Biochemist: The target is a DUF695 domain-containing protein from Moraxellaceae.

Target sequence: MLFNFFKQESNHKEEKSSPYLTKELSWDEEKIIAIRFNGTQRTIYYKNIIRVEIIITDLYFPVLKWVIQDDNLDDHTTIEFYNDLKPNINDLVIDMFNKKIKDYDNQKVHEKVIVAMGASSGLFHLWSREDLEQVLNKIWDNNKDKIEADINKAIKDAEEQRKNKQWWKIF

Starting minibinder: MSRATREALKLFRRVIDAAREIIEESDLTKDEREELAEEVERLFSELEYYMASSDDDSEEIQEESREGQEIIEILEES

Structure prediction before any mutation:
Amino acid sequence: MLFNFFKQESNHKEEKSSPYLTKELSWDEEKIIAIRFNGTQRTIYYKNIIRVEIIITDLYFPVLKWVIQDDNLDDHTTIEFYNDLKPNINDLVIDMFNKKIKDYDNQKVHEKVIVAMGASSGLFHLWSREDLEQVLNKIWDNNKDKIEADINKAIKDAEEQRKNKQWWKIF
Amino acid sequence: MSRATREALKLFRRVIDAAREIIEESDLTKDEREELAEEVERLFSELEYYMASSDDDSEEIQEESREGQEIIEILEES
Repeated sequence: MLFNFFKQESNHKEEKSSPYLTKELSWDEEKIIAIRFNGTQRTIYYKNIIRVEIIITDLYFPVLKWVIQDDNLDDHTTIEFYNDLKPNINDLVIDMFNKKIKDYDNQKVHEKVIVAMGASSGLFHLWSREDLEQVLNKIWDNNKDKIEADINKAIKDAEEQRKNKQWWKIF
Repeated sequence: MSRATREALKLFRRVIDAAREIIEESDLTKDEREELAEEVERLFSELEYYMASSDDDSEEIQEESREGQEIIEILEES
């Protein structure tokens, strides 16, 4: 009974906060293919993976989401999927990753997942390629101005909305 | 930690601080809290792609991510 709470169906907000959430996942000996709820498709080859992480999204009843990123400079979006996605994702994140990703240590990764789920919500590192920082800097430099502008606009819009509420209170 | 991650964390903190200020200084309706939560979640998702580090740096990223989730939970309380 209590064990079903890890399968909570509150995913509609997660689609907005993570637009690339995976609906259908498949893989073979070379690659992972994700079909997302938004209708797009993402393919990642194991040899190009630069990081594997998890997100814990619920402080009281942890819900685990896998995050896989490659070094594709033209499409920097991740493959993201919940741990309860079918078919059994352990065949991928345990068996295939151990087989195909250099220095991916199942025991070390398992220990990190356990620690993450016991600690708190947030983003937790499991494995990364040696050149992760170089690749991230390249992708960031291509996108940072747009991201900062989006944030500045969002903050400014929220401040204007607050000022409008104060105007209403005058009356 | 990479330069990208450090810069992304600074922007992540800015979003947290802005949201916390709005929460503390405004009487938000339920609809306004939900709208702010959705916008904050969207901005966090843009930044989390870059918030990656080796094992040595993970504690700072984890702490900031946890504060971000707390903001979302506060906004989504009825």

The structures, and every verdict on whether an edit helps, hurts or leaves binding alone, are computed rather than measured.

Do the binder edits S2I and E48R improve binding to the target?

Structural biologist: Yes, in the prediction. Just ahead of the binder's first helix, Ser2 touches the target's Glu133, and isoleucine also reaches Leu132, a natural hydrophobic partner. In the binder's second helix, Glu48 makes only glancing contacts, whereas Arg48 forms a backbone hydrogen bond with the target's Arg51. Either edit could be responsible, and both carry forward in the running best.

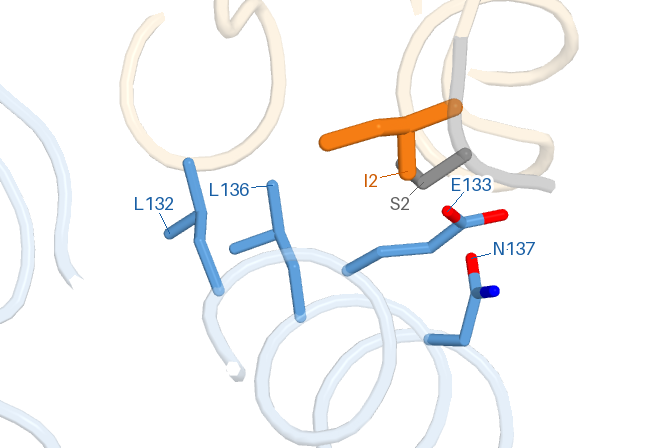
S2I beside the target's Leu132, Glu133, Leu136 and Asn137, with the old side chain gray, the new one orange and target residues blue. Each close-up shows one of several predicted models, with close polar atoms joined by dashes; the description keeps to bonds found in a majority of the models.

Biochemist: Which direction does binding move with E25R?

Structural biologist: Nowhere; it is predicted to stay about flat. Glu25, late in the binder's first helix, forms a salt bridge with the target's Arg162, and arginine finds no lasting partner. That bridge apparently contributes little, as is common for exposed ion pairs. The running best keeps glutamate.

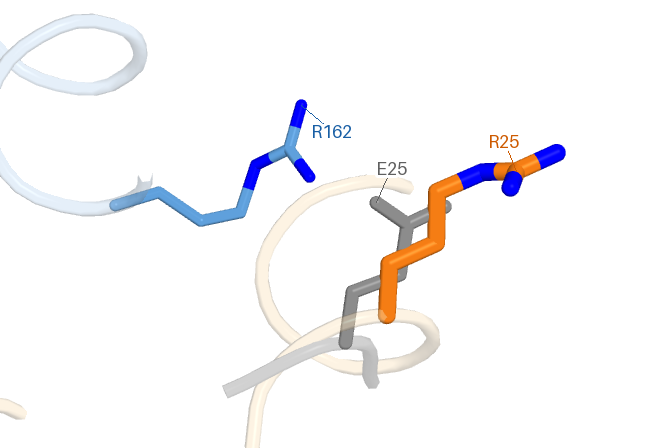
E25R with the target's Arg162.

Biochemist: Do R66L and E76K weaken or strengthen binding?

Structural biologist: Neither; modelled binding is steady. Both sit in the binder's third helix. Position 66 only grazes the target around Ser121 with either side chain, and position 76 goes from brushing the target's Glu14 to having no stable contact. They seem too peripheral to matter much, and neither is kept.

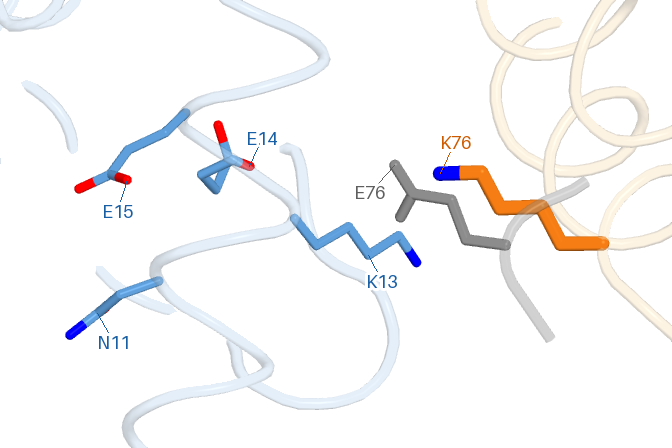
E76K with the target's Asn11, Lys13, Glu14 and Glu15.

Biochemist: If I2E and R14E were the only differences from the running best, would binding remain the same?

Structural biologist: No, it is predicted to fall sharply. The binder's Glu2 loses the target's Leu132 and puts a negative charge beside Glu133. In the first helix, replacing Arg14 removes a salt bridge to the target's Glu148 and a hydrogen bond to Asn152. Both edits bring acid to acidic parts of the target, a likely cause, though their shares can't be separated.

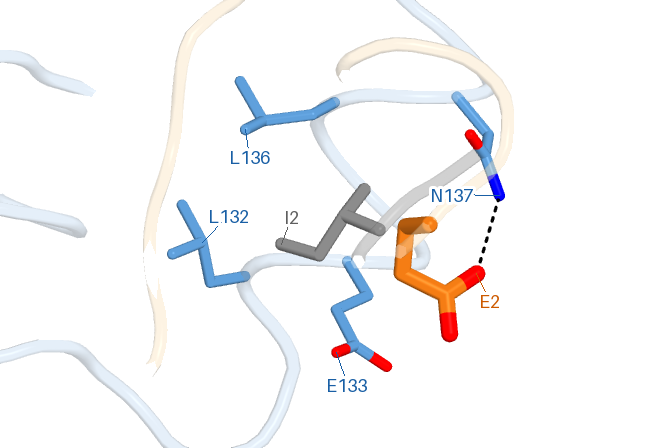
I2E with the target's Leu132, Glu133, Leu136 and Asn137.

Biochemist: Does R3T improve binding?

Structural biologist: No, it makes predicted binding worse. Arg3, at the start of the binder's first helix, lies against the target's Asn137 and pairs with Asp141, despite the nearby positive Lys144. Threonine is short and uncharged, and only skims Asn137. I infer that arginine's reach and charge are useful here, so it stays.

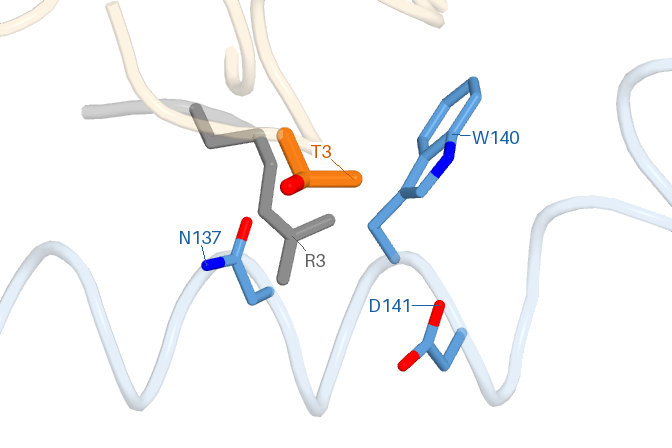
R3T with the target's Asn137, Trp140 and Asp141.

Biochemist: Which way does binding move with E39M?

Structural biologist: It stays roughly level in the model. Position 39, in the binder's second helix, rests on the target's Ala154 as either glutamate or methionine. A more hydrophobic side chain finds no additional partner, and the running best is unchanged.

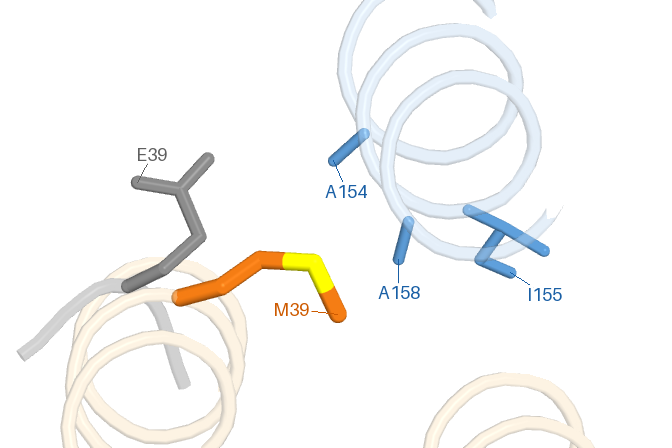
E39M with the target's Ala154, Ile155 and Ala158.

Biochemist: Does L43F weaken or strengthen binding?

Structural biologist: It is predicted to strengthen it. In the running best, Leu43 of the binder's second helix packs only against the target's Ile151, while phenylalanine spans Asp150, Ile151 and Ala154. The larger ring probably fills the space against this target helix better. The binder's Glu46 and Tyr50 also gain hydrogen bonds to the target's His76, although the binder's Arg42 loses its salt bridge to the target's Asp150. L43F joins S2I and E48R in the running best.

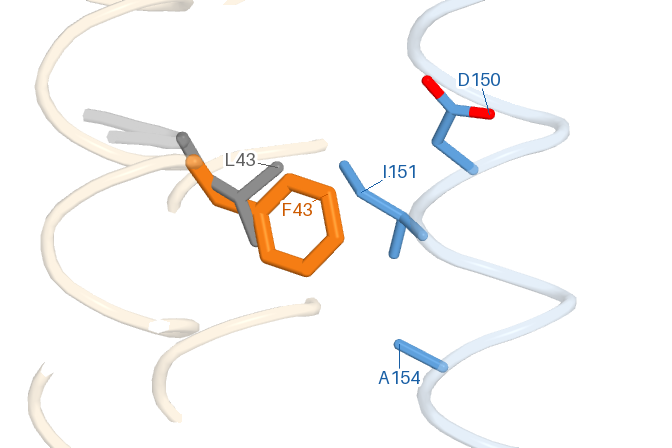
L43F with the target's Asp150, Ile151 and Ala154.

Biochemist: With E21K and Y49F as the only differences, would binding remain the same?

Structural biologist: No, it is expected to decrease. Glu21, in the binder's first helix, has no regular partner, but lysine there sits near the target's Arg162 and may be repelled. Tyr49, in the second helix, lies on the target's His76, Thr77 and Thr78, with backbone hydrogen bonds to Arg51 and Gln69. Phenylalanine keeps all that and adds the target's Tyr20. The charge clash is a plausible culprit, but the missing hydroxyl could matter too.

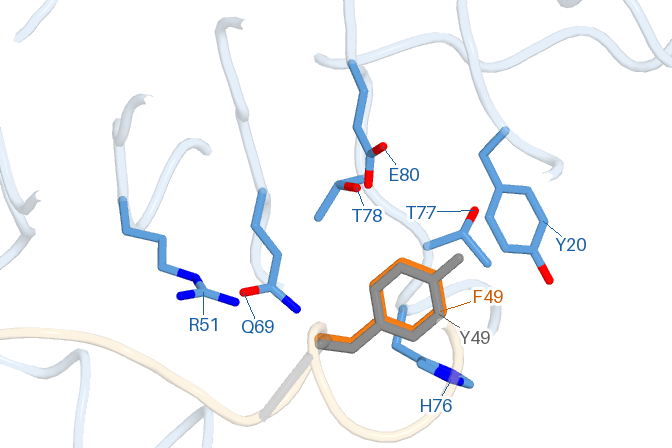
Y49F with the target's Tyr20, Arg51, Gln69, His76, Thr77, Thr78 and Glu80.

Biochemist: Does Y49F improve binding when paired with Q62Y?

Structural biologist: No, the pair is predicted to be roughly neutral. The binder's Phe49 retains the backbone bonds and trades the target's Thr78 for packing against Gln69, Leu136 and Ile139. In the third helix, Gln62 hardly meets the target, whereas tyrosine settles against its Ile55, Ser121, Gly122 and Leu123. The extra packing brings no net gain, so neither edit is adopted.

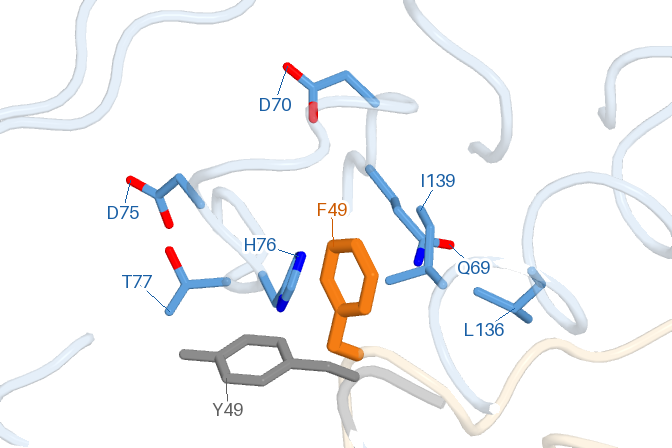
Y49F with the target's Gln69, Asp70, Asp75, His76, Thr77, Leu136 and Ile139.

Biochemist: In which direction does Y50F move binding?

Structural biologist: Downward, according to the prediction. Tyr50, near the end of the binder's second helix, nestles among the target's His76, Ile139, Trp140 and Ile147 and hydrogen-bonds to His76. Phenylalanine loses that bond and the Ile147 contact. Since only the hydroxyl is removed, it probably helps anchor the ring, and tyrosine is retained.

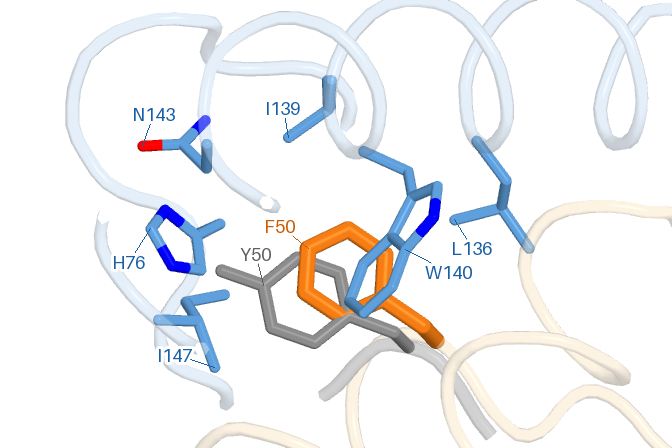
Y50F with the target's His76, Leu136, Ile139, Trp140, Asn143 and Ile147.

Biochemist: Do R3K and E21K weaken or strengthen binding?

Structural biologist: They weaken predicted binding a great deal. The binder's Lys3 preserves the salt bridge to the target's Asp141 but no longer packs against Asn137. The binder's Lys21, like the glutamate before it, has no persistent contact in this mutant. The binder's Ile2 and Tyr49 also slip off the target's Leu132 and His76, respectively, but these changes don't readily explain so large a drop.

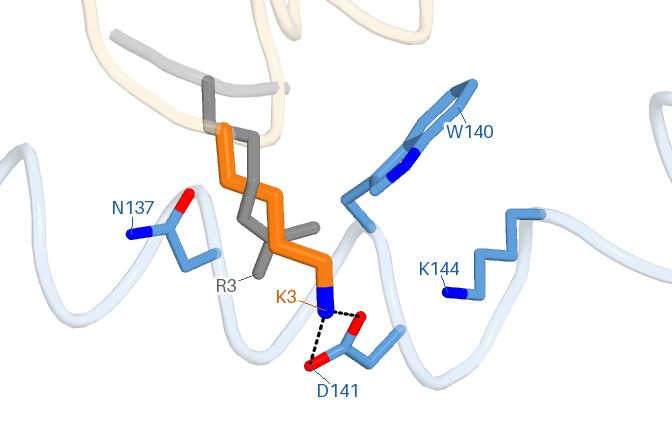
R3K with the target's Asn137, Trp140, Asp141 and Lys144.

Biochemist: If E41L were the sole difference, would binding hold?

Structural biologist: No, the model has it declining. Glu41, in the binder's second helix, only brushes the target's Ser17, and leucine finds nothing to rest on. Elsewhere, the binder's Glu46 loses its hydrogen bond to the target's His76. The effect may be indirect, since the contacts at position 41 don't account for it.

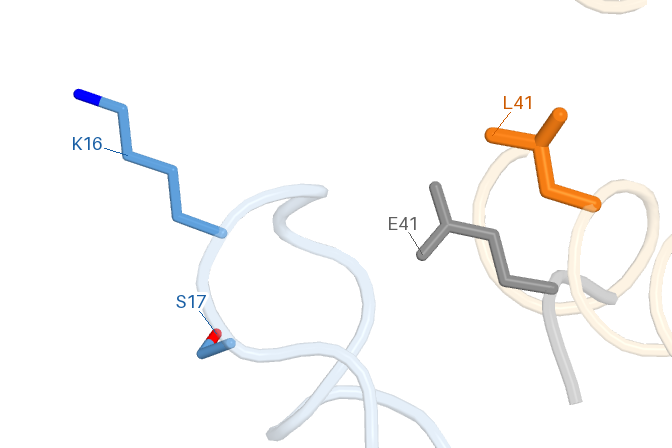
E41L with the target's Lys16 and Ser17.

Biochemist: Does combining R3K with Q62Y improve binding?

Structural biologist: No, predicted binding is about the same. The binder's Lys3 again pairs with the target's Asp141 without packing on Asn137, and the binder's Tyr62 lies along the target's Ser121, Gly122 and Leu123. Tyrosine might be offsetting a cost of lysine, or lysine might be tolerable and E21K the earlier problem. The running best stands.

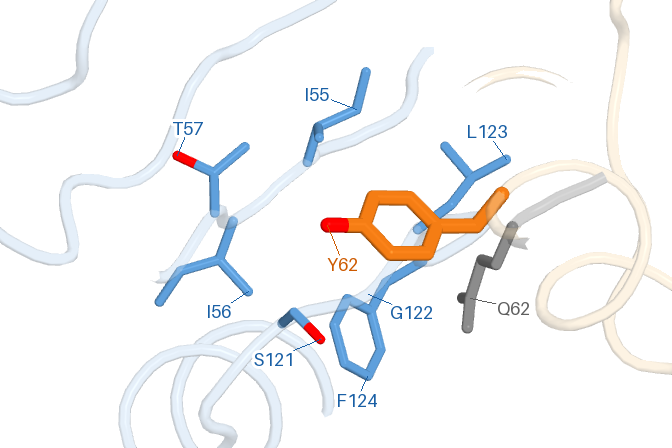
Q62Y with the target's Ile55, Ile56, Thr57, Ser121, Gly122, Leu123 and Phe124.

Biochemist: Where does binding go with Y49F and A52P?

Structural biologist: Down, in the prediction. The binder's Phe49 keeps tyrosine's contacts and adds the target's Tyr20. Ala52, in the loop after the binder's second helix, packs against the target's Arg51, which proline scarcely reaches. Proline's restricted backbone may suit this loop poorly, but this mutant doesn't isolate it.

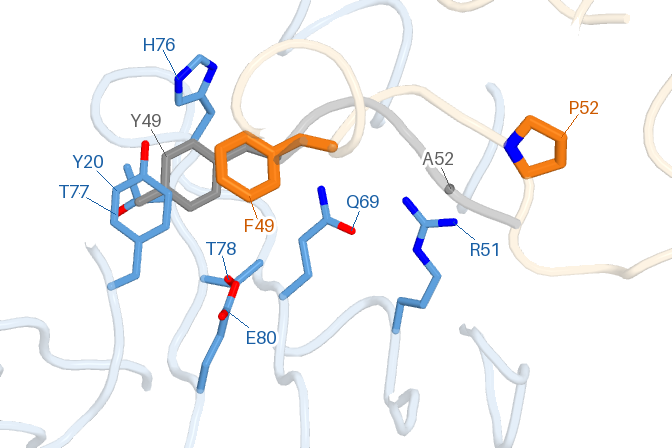
Y49F and A52P with the target's Tyr20, Arg51, Gln69, His76, Thr77, Thr78 and Glu80.

Biochemist: Do L36N and Y49F weaken or strengthen binding?

Structural biologist: They are expected to weaken it. Position 36, in the binder's second helix, has no steady contact with the target either way. The binder's Phe49 holds its old contacts and adds packing against the target's Gln69 and Ile139, so the edited positions' contacts don't explain the loss. Asparagine favors helices less than leucine does and might unsettle the binder itself.

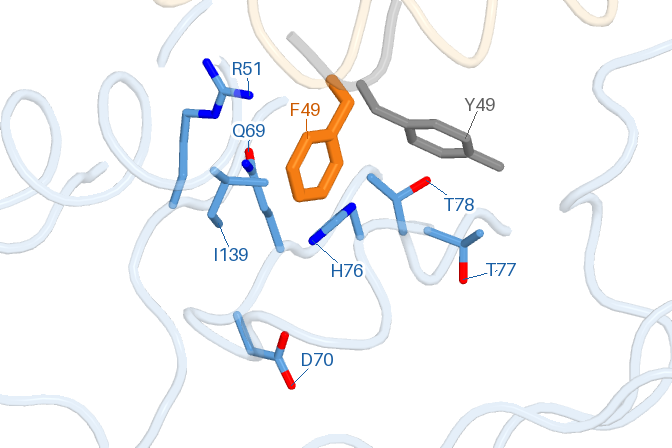
Y49F with the target's Arg51, Gln69, Asp70, His76, Thr77, Thr78 and Ile139.

Biochemist: If only A4M and R48H differed from the running best, would binding stay the same?

Structural biologist: No, a large decrease is predicted. Ala4, in the binder's first helix, sits against the target's Leu136, Asn137 and Trp140, and methionine meets the same residues with much more bulk. The binder's Arg48 by now only grazes the target's Arg51, and histidine loses even that. Crowding at position 4 could be nudging the binder away, since its Ile2 loses the target's Leu132, but R48H may contribute too.

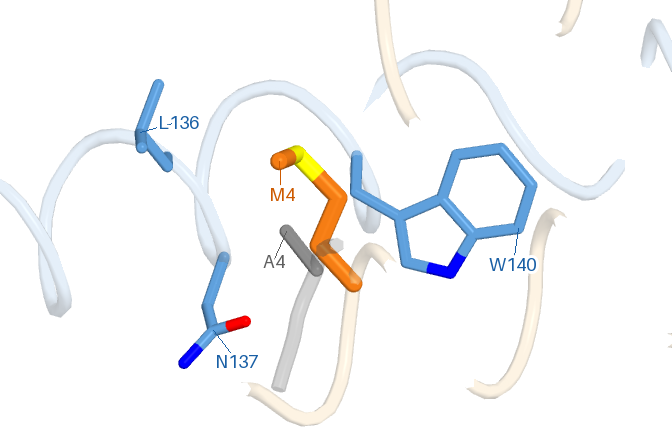
A4M with the target's Leu136, Asn137 and Trp140.

Biochemist: Do E7S and L11E improve binding?

Structural biologist: No, modelled binding is worse. Both are in the binder's first helix. Glu7 hydrogen-bonds to the target's Trp140 and pairs with Lys144, while serine keeps only the packing against Trp140. Leu11 covers the target's Trp140, Glu148 and Ile151, but glutamate abandons the hydrophobic partners and puts like charge beside Glu148. The binder's Arg14 also loses its bridge to that residue. Either edit could plausibly hurt.

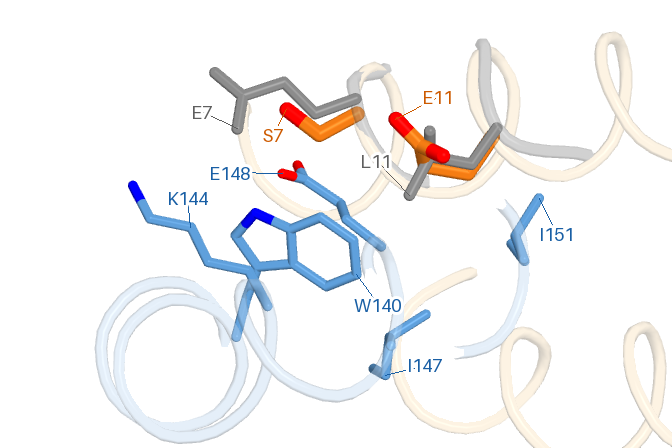
E7S and L11E with the target's Trp140, Lys144, Ile147, Glu148 and Ile151.

Biochemist: Which direction does binding move with Y49F and A52G?

Structural biologist: Downward, as computed. The binder's Phe49 keeps its backbone bonds and the target's His76 but loses Thr77 and Thr78. The binder's Gly52 exchanges alanine's packing against the target's Arg51 for a backbone hydrogen bond, and may loosen the loop. Y49F never appears alone, so its share is uncertain, but no mutant containing it beats the running best.

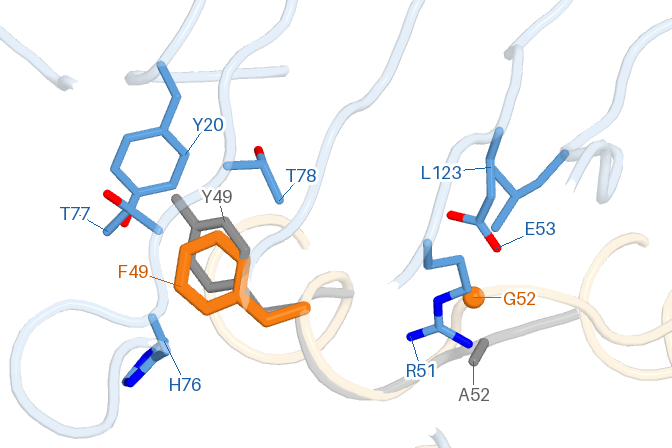
Y49F and A52G with the target's Tyr20, Arg51, Glu53, His76, Thr77, Thr78 and Leu123.

Biochemist: Which design is best overall?

Structural biologist: The one carrying S2I, E48R and L43F. It is predicted to bind far better than the starting design, with a confidently modelled interface.

Final sequence: MIRATREALKLFRRVIDAAREIIEESDLTKDEREELAEEVERFFSELRYYMASSDDDSEEIQEESREGQEIIEILEES

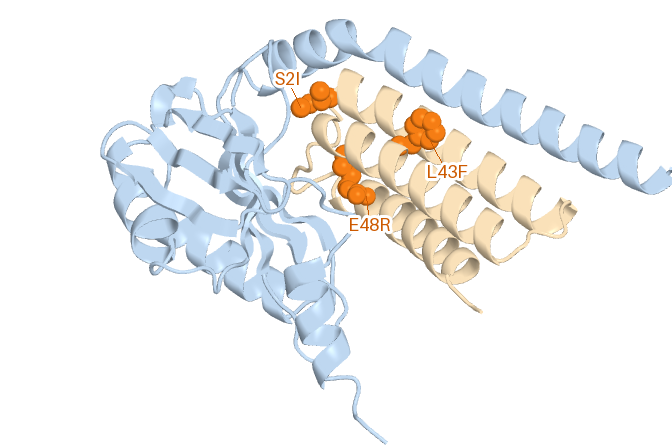
The whole final complex, with the target pale blue, the binder pale orange and side chains that differ from the start as orange spheres.

Biochemist: So what does this target want from a binder?

Structural biologist: The predictions favor a binder whose first two helices cover the hydrophobic surface around the target's Trp140, Ile147 and Ile151. Single edits give the clearest evidence, supporting the binder's Phe43 against the target's Asp150, Ile151 and Ala154, Tyr50 with its hydroxyl for the target's His76, and a long, positive Arg3 beside the target's Asn137 and Asp141.

Paired edits suggest, less firmly, that the binder needs hydrophobic side chains at 2 and 11, a small one at 4, glutamate at 7 for the target's Trp140 and Lys144, and arginine at 14 for its Glu148. The binder's Arg48, Tyr49 and Ala52, near the target's Arg51, are worth keeping, while the edits at 25, 39, 66 and 76 make little predicted difference.

The predictions argue against acidic side chains facing the target's Glu133 or Glu148, and for caution with extra bulk at binder position 4, lysine at 21, asparagine at 36, leucine at 41, and proline or glycine at 52.